Designing a minibinder against TfoX

The target is the DNA transformation protein TfoX, or possibly one domain of it. Its binding site combines a patch of strands and loops rich in aromatic and other nonpolar side chains with a more highly charged region of loops and helices.

The target sequence is: MDKPVLKDSMRLFEQLGRVKSRSMFGGFGIFVDETMFALVVNDTLHIRADDATIEKYKQQGYEPYVYKKRGFPVVTKYYALPEDCWSHPDSILNEVRAALEVAKAERETQAQAKPDRLKDLPNLRLATERMLKKAGIDTVESLQTLGSVEAYKAVQRTHTAEVSLELLWALEGAIEGKHWSVIPQNRRDELLRHL

The starting design, a helical minibinder of 83 residues, is: GPERYERIVLIALDGFTGDPEKQYEQFKDLVDLLSVPDRDLLDAFEDYVYREAERRDRGPEYPPEDLAKIRLVAFLKVKWDAQ

Backbone model:
Amino acid sequence: MDKPVLKDSMRLFEQLGRVKSRSMFGGFGIFVDETMFALVVNDTLHIRADDATIEKYKQQGYEPYVYKKRGFPVVTKYYALPEDCWSHPDSILNEVRAALEVAKAERETQAQAKPDRLKDLPNLRLATERMLKKAGIDTVESLQTLGSVEAYKAVQRTHTAEVSLELLWALEGAIEGKHWSVIPQNRRDELLRHL
Amino acid sequence: GPERYERIVLIALDGFTGDPEKQYEQFKDLVDLLSVPDRDLLDAFEDYVYREAERRDRGPEYPPEDLAKIRLVAFLKVKWDAQ
């Protein structure tokens, strides 16, 4: 019921921005502007490590949080601060501010890494990407420009066996950003008319 | 490595609850907790789900349990594409 470290952490971190917490995987993730940078587990504050800080934390004897479910341990990048860290709240704040900045940069990099491979699109897999490339369709942009019908025909031209209409639905969904099963019948009929 | 990602996928599939929107929130929480590229985790999800579905494939359609996981993978890819 009582969560004093979570409460103290939330209060201290208000200086960083709009702070929120969310229950997750045995603890509480702490976010500023949708970026997670800290975790409270067992009433102990953990800070997100990065390549520059992980060795420092290990040398200081800080332990990573290990999430375990049904005997499957997964080591996280969140390292427990010693309880006496609360004697120096400005030091905590400096550490989390640095962790937040790195987490923001990594999140921005991931957000800018839009789907740039065909297999990253909905409905498509590595095997589908290989089929499309064999047919001369190498990029997400070229698939989007060509459209599902012409892409399907291009793949069929590179295959002696009949190519399933499942591919046509998969390609249309990939272009529209939808699962193939939600393509309505009238749209499917329209696509078939253009084969 | 590959074994770490498969372990993560197993934990996720055992622990995910609710509808696909809730499960997408849980997927994002897992990405945040483990600090792994969401693209890499998504690939690992897809590879595992389809490998298991193919192993259990007994007819013209995958079993309902496998279809549900395949639909979850597709939903996660839609959400990733939209960000």
């Amino acid at each position: 019921m009582d969560k004093p470290v979570l409460k103290d952490s939330m209060r201290l971190f208000e200086q960083l921005g709009r702070v929120k917490s969310r229950s997750m995987f045995g603890g509480f993730g702490i976010f500023v502007d949708e970026t997670m940078f800290a975790l409270v587990v067992n009433d102990t504050l953990h800070i997100r490590a990065d390549d520059a800080t992980i060795e420092k934390y290990k040398q200081q004897g800080y332990e990573p949080y290990v999430y375990k479910k049904r005997g499957f341990p997964v080591v996280t990048k969140y390292y427990a601060l010693p309880e006496d860290c609360w004697s120096h709240p400005d030091s905590i704040l400096n550490e989390v501010r640095a962790a937040l900045e790195v987490a923001k940069a990594e999140r921005e990099t991931q957000a800018q890494a839009k789907p740039d491979r065909l297999k990253d699109l909905p409905n498509l897999r590595l095997a589908t990407e290989r089929m499309l490339k064999k047919a001369g369709i190498d990029t997400v942009e070229s698939l989007q420009t060509l459209g599902s019908v012409e892409a399907y025909k291009a793949v069929q031209r590179t295959h002696t066996a009949e190519v399933s209409l499942e591919l046509l639905w998969a390609l249309e969904g990939a272009i529209e950003g939808k699962h193939w099963s939600v393509i309505p019948q009238n749209r499917r009929d329209e696509l078939l008319r253009h084969l | 490595g590959p074994e770490r990602y498969e372990r993560i996928v197993l934990i996720a599939l055992d622990g995910f609850t609710g509808d696909p929107e809730k499960q997408y929130e849980q997927f994002k929480d897992l990405v945040d907790l483990l600090s792994v590229p969401d693209r890499d985790l998504l690939d690992a999800f897809e590879d595992y789900v389809y490998r298991e579905a193919e192993r259990r494939d007994r007819g013209p359609e995958y079993p309902p349990e496998d279809l549900a996981k395949i639909r979850l993978v597709a939903f996660l890819k839609v959400k990733w594409d939209a960000q």

All structures and effects described here come from a prediction model, and real binding may differ. Each mutant alters the binder and is compared with the baseline, the best design so far.

What happens with D14N, in the first helix? It is predicted to be deleterious. In the baseline, the binder's D14 forms a salt bridge with the target's R70. Asparagine keeps the shape but drops the charge, so the charge probably matters, although the mutant cannot be placed on the target reliably.

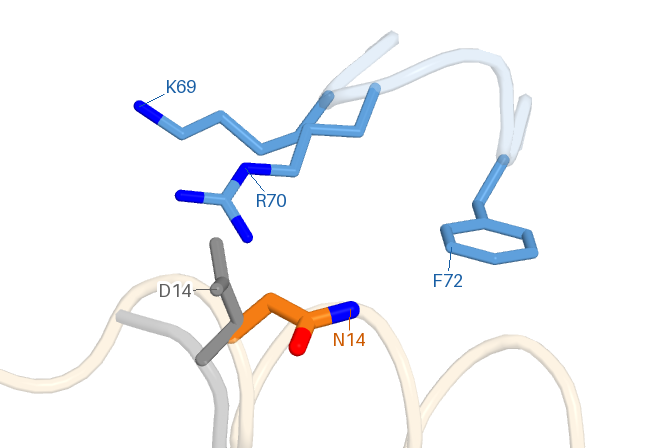
D14N is shown with the old side chain in gray, the new one in orange, and target residues K69, R70 and F72 in blue. Each close-up shows one of several predicted models, with close polar atoms joined by dashes; some don't hold up in repeat predictions, and the text doesn't count them.

How does R7K+D29E+E54R fare? This mutant is predicted to be deleterious. The binder's R7 lies against target F72 and hydrogen bonds to the backbone of P73, while its D29 and E54 pair with target R22 and R125. E54R would set one positive charge against another, making it a natural suspect, but the mutant's pose is uncertain and the mutations are not separated.

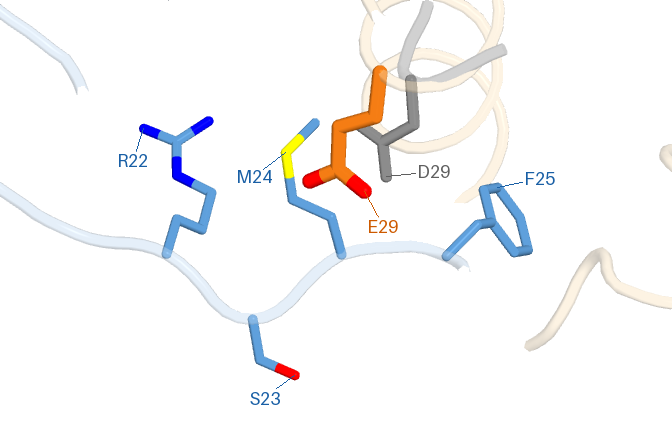
D29E appears beside target residues R22, M24 and F25.

What about L34F+V36R+K77Y? The prediction is strongly deleterious. The binder's L34, in the second helix, rests on target V74, and its loop residue V36 only grazes target Q110. Its K77, in the fourth helix, hydrogen bonds to the target backbone at K119, L121 and L124. Losing those bonds could be costly, though there is no dependable pose to help divide the blame.

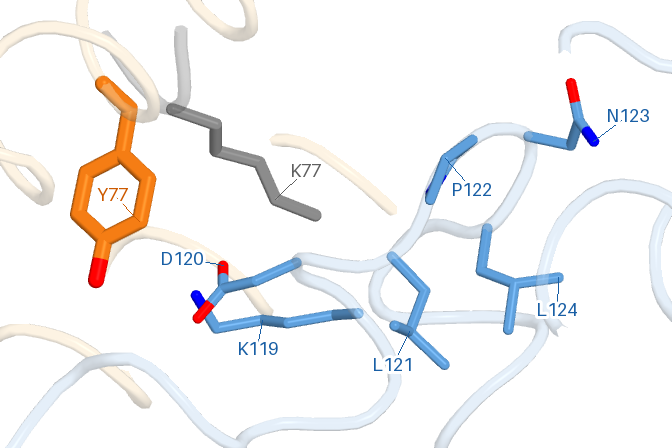
K77Y is drawn with target residues K119 through L124.

What does I11K do in the first helix? It is predicted to be strongly deleterious. The binder's I11 sits against target Y67 and K69. The mutant's placement is unclear, but lysine presumably spoils nonpolar packing while bringing a positive charge close to the target's own lysine.

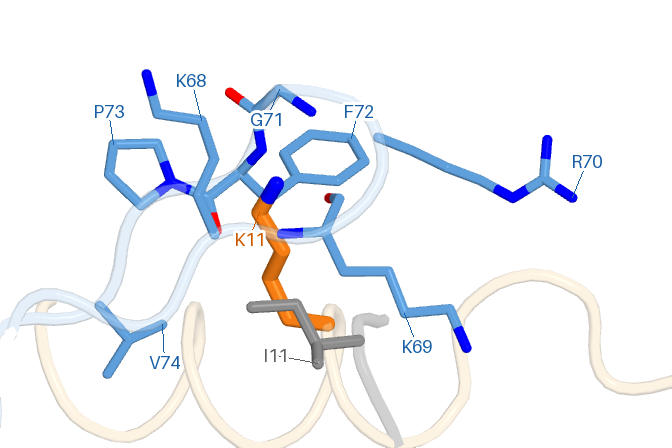
I11K is overlaid on the baseline pose, near target residues K69, R70 and F72.

And if the mutations are R4P+R39G+D43P? Together they are predicted to be strongly deleterious, leaving no trustworthy pose. The binder's R4 hydrogen bonds to the backbone of target V75. In its third helix, R39 pairs with target D116 and D120, and D43 with target K119. All these side chains are removed, and because proline and glycine destabilize helices, the fold may suffer too.

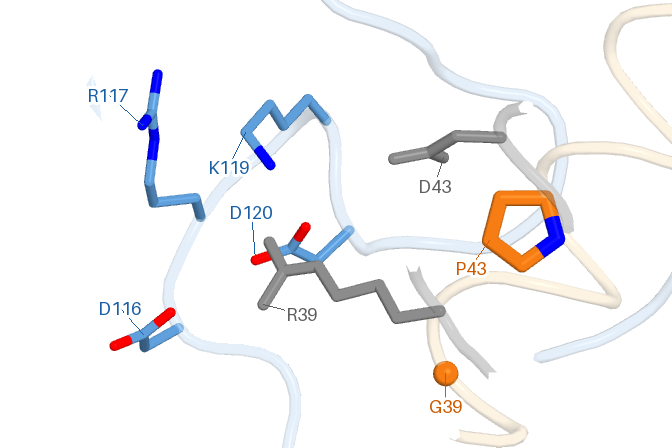
R39G and D43P are shown with target residues D116, R117, K119 and D120.

What follows from D29W, in the second helix? It is predicted to be neutral, and the baseline stays. The salt bridge to target R22 disappears, while tryptophan keeps contact with target M24 and spreads onto F25 and M36. Elsewhere, binder R71 gains a hydrogen bond to target S181. The new contacts appear roughly to repay the lost charge pair.

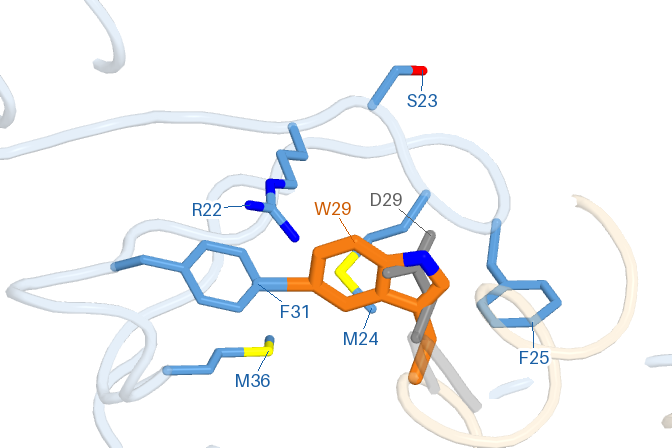
D29W lies among target residues R22, M24, F25 and M36.

Where does R7V+L33K+S35T land? It is predicted to be strongly deleterious. The binder's L33 nestles among target F25, L39, T76 and Y78, a poor place for a charge. Valine at binder position 7 cannot make arginine's side-chain hydrogen bond, and S35T adds a branch beside target K77. L33K seems the likeliest cause, but it is not tested alone and the pose is unresolved.

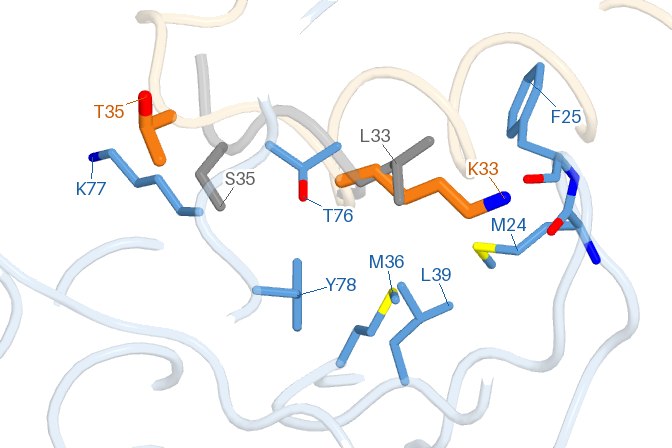
L33K and S35T are overlaid on the baseline pose, with target residues F25, L39, T76, K77 and Y78.

What should we expect from K77H? The mutation is predicted to be deleterious. Lysine offers a long, flexible reach and a charged tip that donates hydrogen bonds to the target backbone. Histidine is shorter and mostly uncharged, so it probably cannot do the same, though its contacts cannot be assigned with confidence.

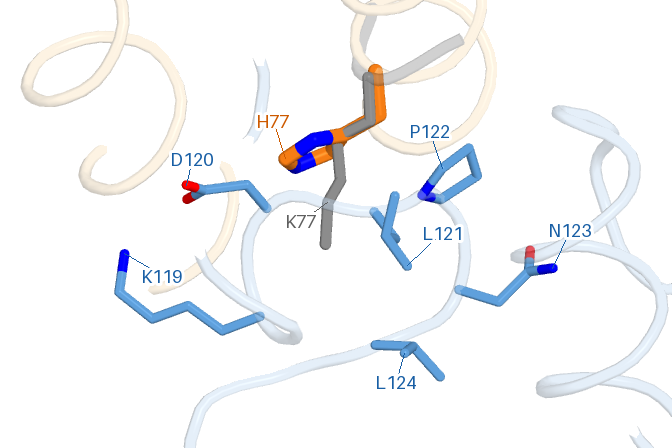
K77H is superimposed on the baseline pose beside target residues K119 through L124.

And K77Y by itself? This is predicted to be strongly deleterious, again without a reliable pose. A bulky ring seems ill suited to the target loop that accepts lysine. K77Y is therefore enough to account for the result of L34F+V36R+K77Y, which tells us little about the other two mutations.

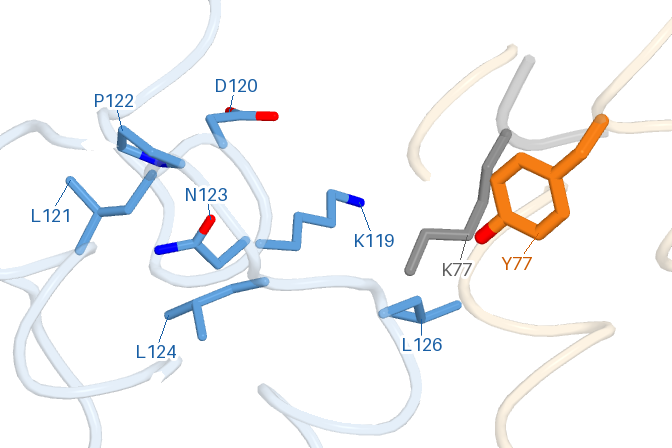
K77Y appears with target residues including K119, L121 and L124.

How about Y50Q, in the third helix? It is predicted to be deleterious. The binder's Y50 lies against target R125, and aromatic rings make good partners for arginine's flat, charged end. Glutamine lacks that ring, a plausible explanation even though the mutant's arrangement is uncertain.

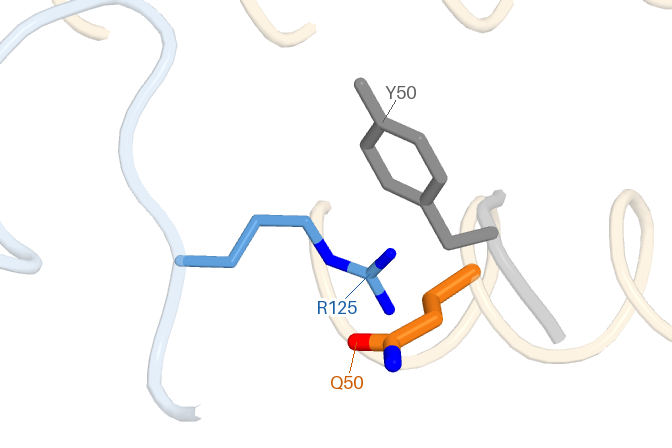
Y50Q is overlaid on the baseline pose next to target R125.

What comes of D81R, in the fourth helix? It is predicted to be strongly beneficial and becomes the baseline. Aspartate merely touches target P115, whereas arginine forms a salt bridge with target D116 and lies along D120 and L121. A long, positive side chain apparently suits this acidic spot. Other contacts shift as well: binder Q26 now meets target F25, and binder R39 replaces W80 against target P115.

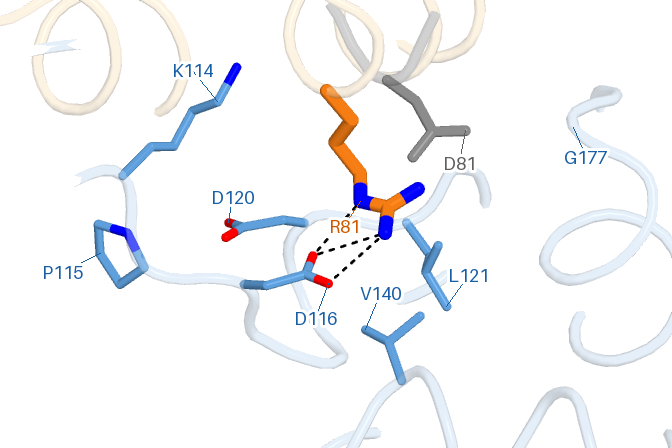
D81R is drawn with target residues P115, D116, D120 and L121.

On this baseline, what does K77T do? It is predicted to be strongly deleterious. Threonine is probably too short to reach the target backbone at K119, L121 and L124, and no clear pose emerges. Since a small side chain suffers just as rings do, bulk alone is unlikely to explain this position's sensitivity.

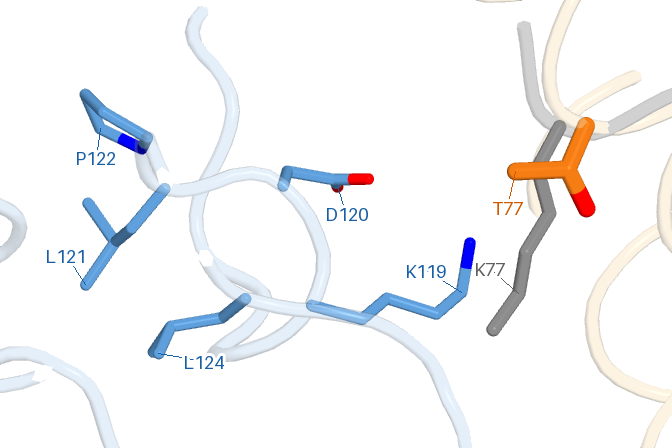
K77T is shown near target residues K119, D120, L121 and L124.

What is the effect of I70M, also in the fourth helix? It is predicted to be beneficial and is carried forward. Both side chains rest on target H179, so the local contacts do not explain the gain. Elsewhere, binder E46 comes against target R125 and binder D47 forms a salt bridge with it, suggesting a subtle reseating of the binder.

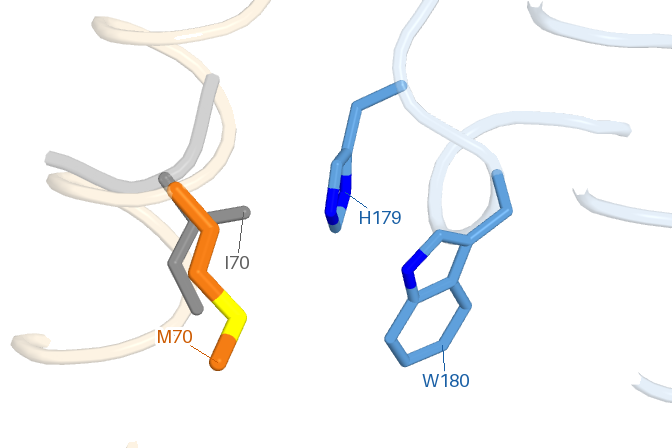
I70M sits beside target residues H179 and W180.

What happens with D57R, in a binder loop? It is predicted to be neutral and is not kept. Aspartate has no consistent partner on the target, and arginine only brushes target E166. Meanwhile, the salt bridge between binder E54 and target R125 is lost.

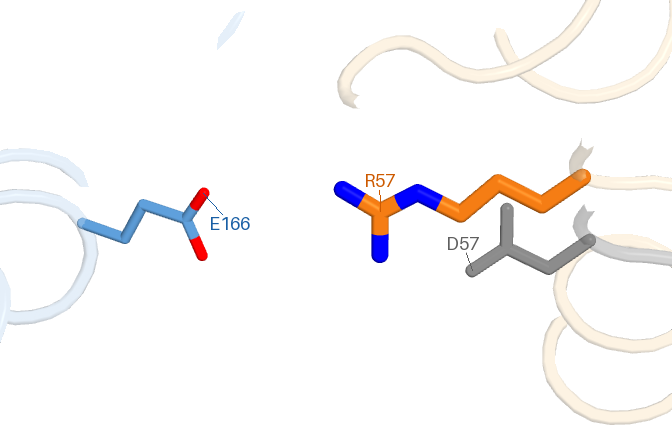
D57R appears with target E166.

How does L34F+D57R+P60G compare? It is predicted to be beneficial, and all three mutations join the baseline. Binder F34 keeps leucine's contacts with target V74 and T76 and also reaches Y67. Binder R57 now forms a salt bridge with target E166, while position 60 makes no lasting contact before or after. The binder's E54 loses its bridge to target R125, and its Y50 a hydrogen bond to target H179. Fuller aromatic packing may help, or glycine may let the loop present R57 better, but neither effect is isolated.

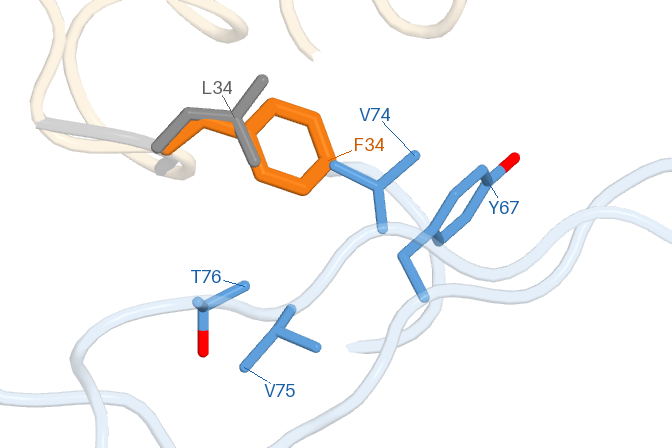
L34F is drawn with target residues Y67, V74 and T76.

What do we get from F34S+V36A+R81K? This mutant is predicted to be strongly deleterious. Serine gives up the packing against target Y67, V74 and T76, and binder R7 loses its hold on target F72 and P73. Alanine, like valine, hardly meets target Q110. Lysine keeps the salt bridge to target D116 but loses contact with D120. Removing the aromatic ring is the most plausible cause, though the others may contribute.

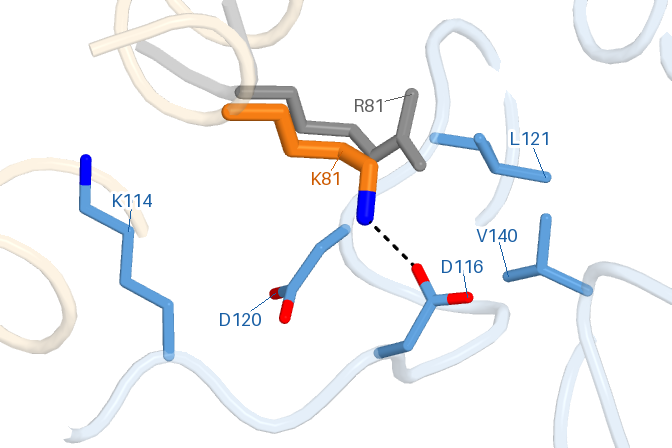
R81K is shown with target residues D116, D120 and L121.

The best design overall carries L34F+D57R+P60G+I70M+D81R, a set predicted to be strongly beneficial relative to the start, with a confidently modelled interface. Its sequence is: GPERYERIVLIALDGFTGDPEKQYEQFKDLVDLFSVPDRDLLDAFEDYVYREAERRRRGGEYPPEDLAKMRLVAFLKVKWRAQ

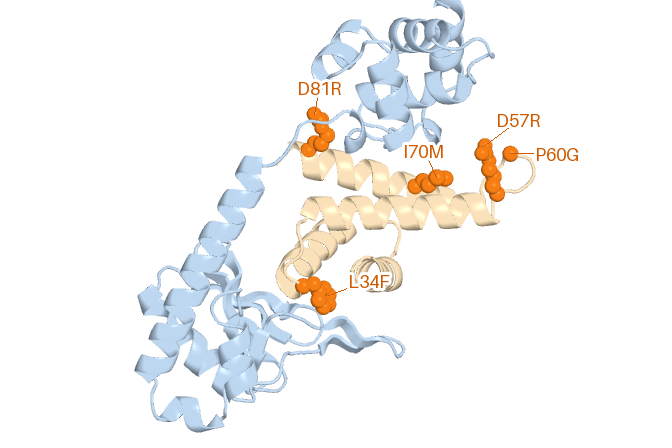
The whole complex shows the target in pale blue, the binder in pale orange, and side chains that differ from the start as orange spheres.

So what does TfoX want from a binder? Against the target's F25, Y67, V74 and T76, the predictions favor substantial nonpolar side chains, as supplied by binder I11, L33 and F34. Across the site, they favor lysine at binder position 77 to bond with the target backbone, arginine at 81 beside target D116 and D120, and methionine at 70 against target H179. They also favor an acid at binder position 14 facing target R70, and tyrosine at 50 against target R125, while position 29 accepts either aspartate or tryptophan.

The predictions disfavor replacing binder K77 or putting lysine at position 11. On the less direct evidence of combined mutations, they also discourage a charge at 33, a small polar residue at 34, and proline or glycine within the contacting helices.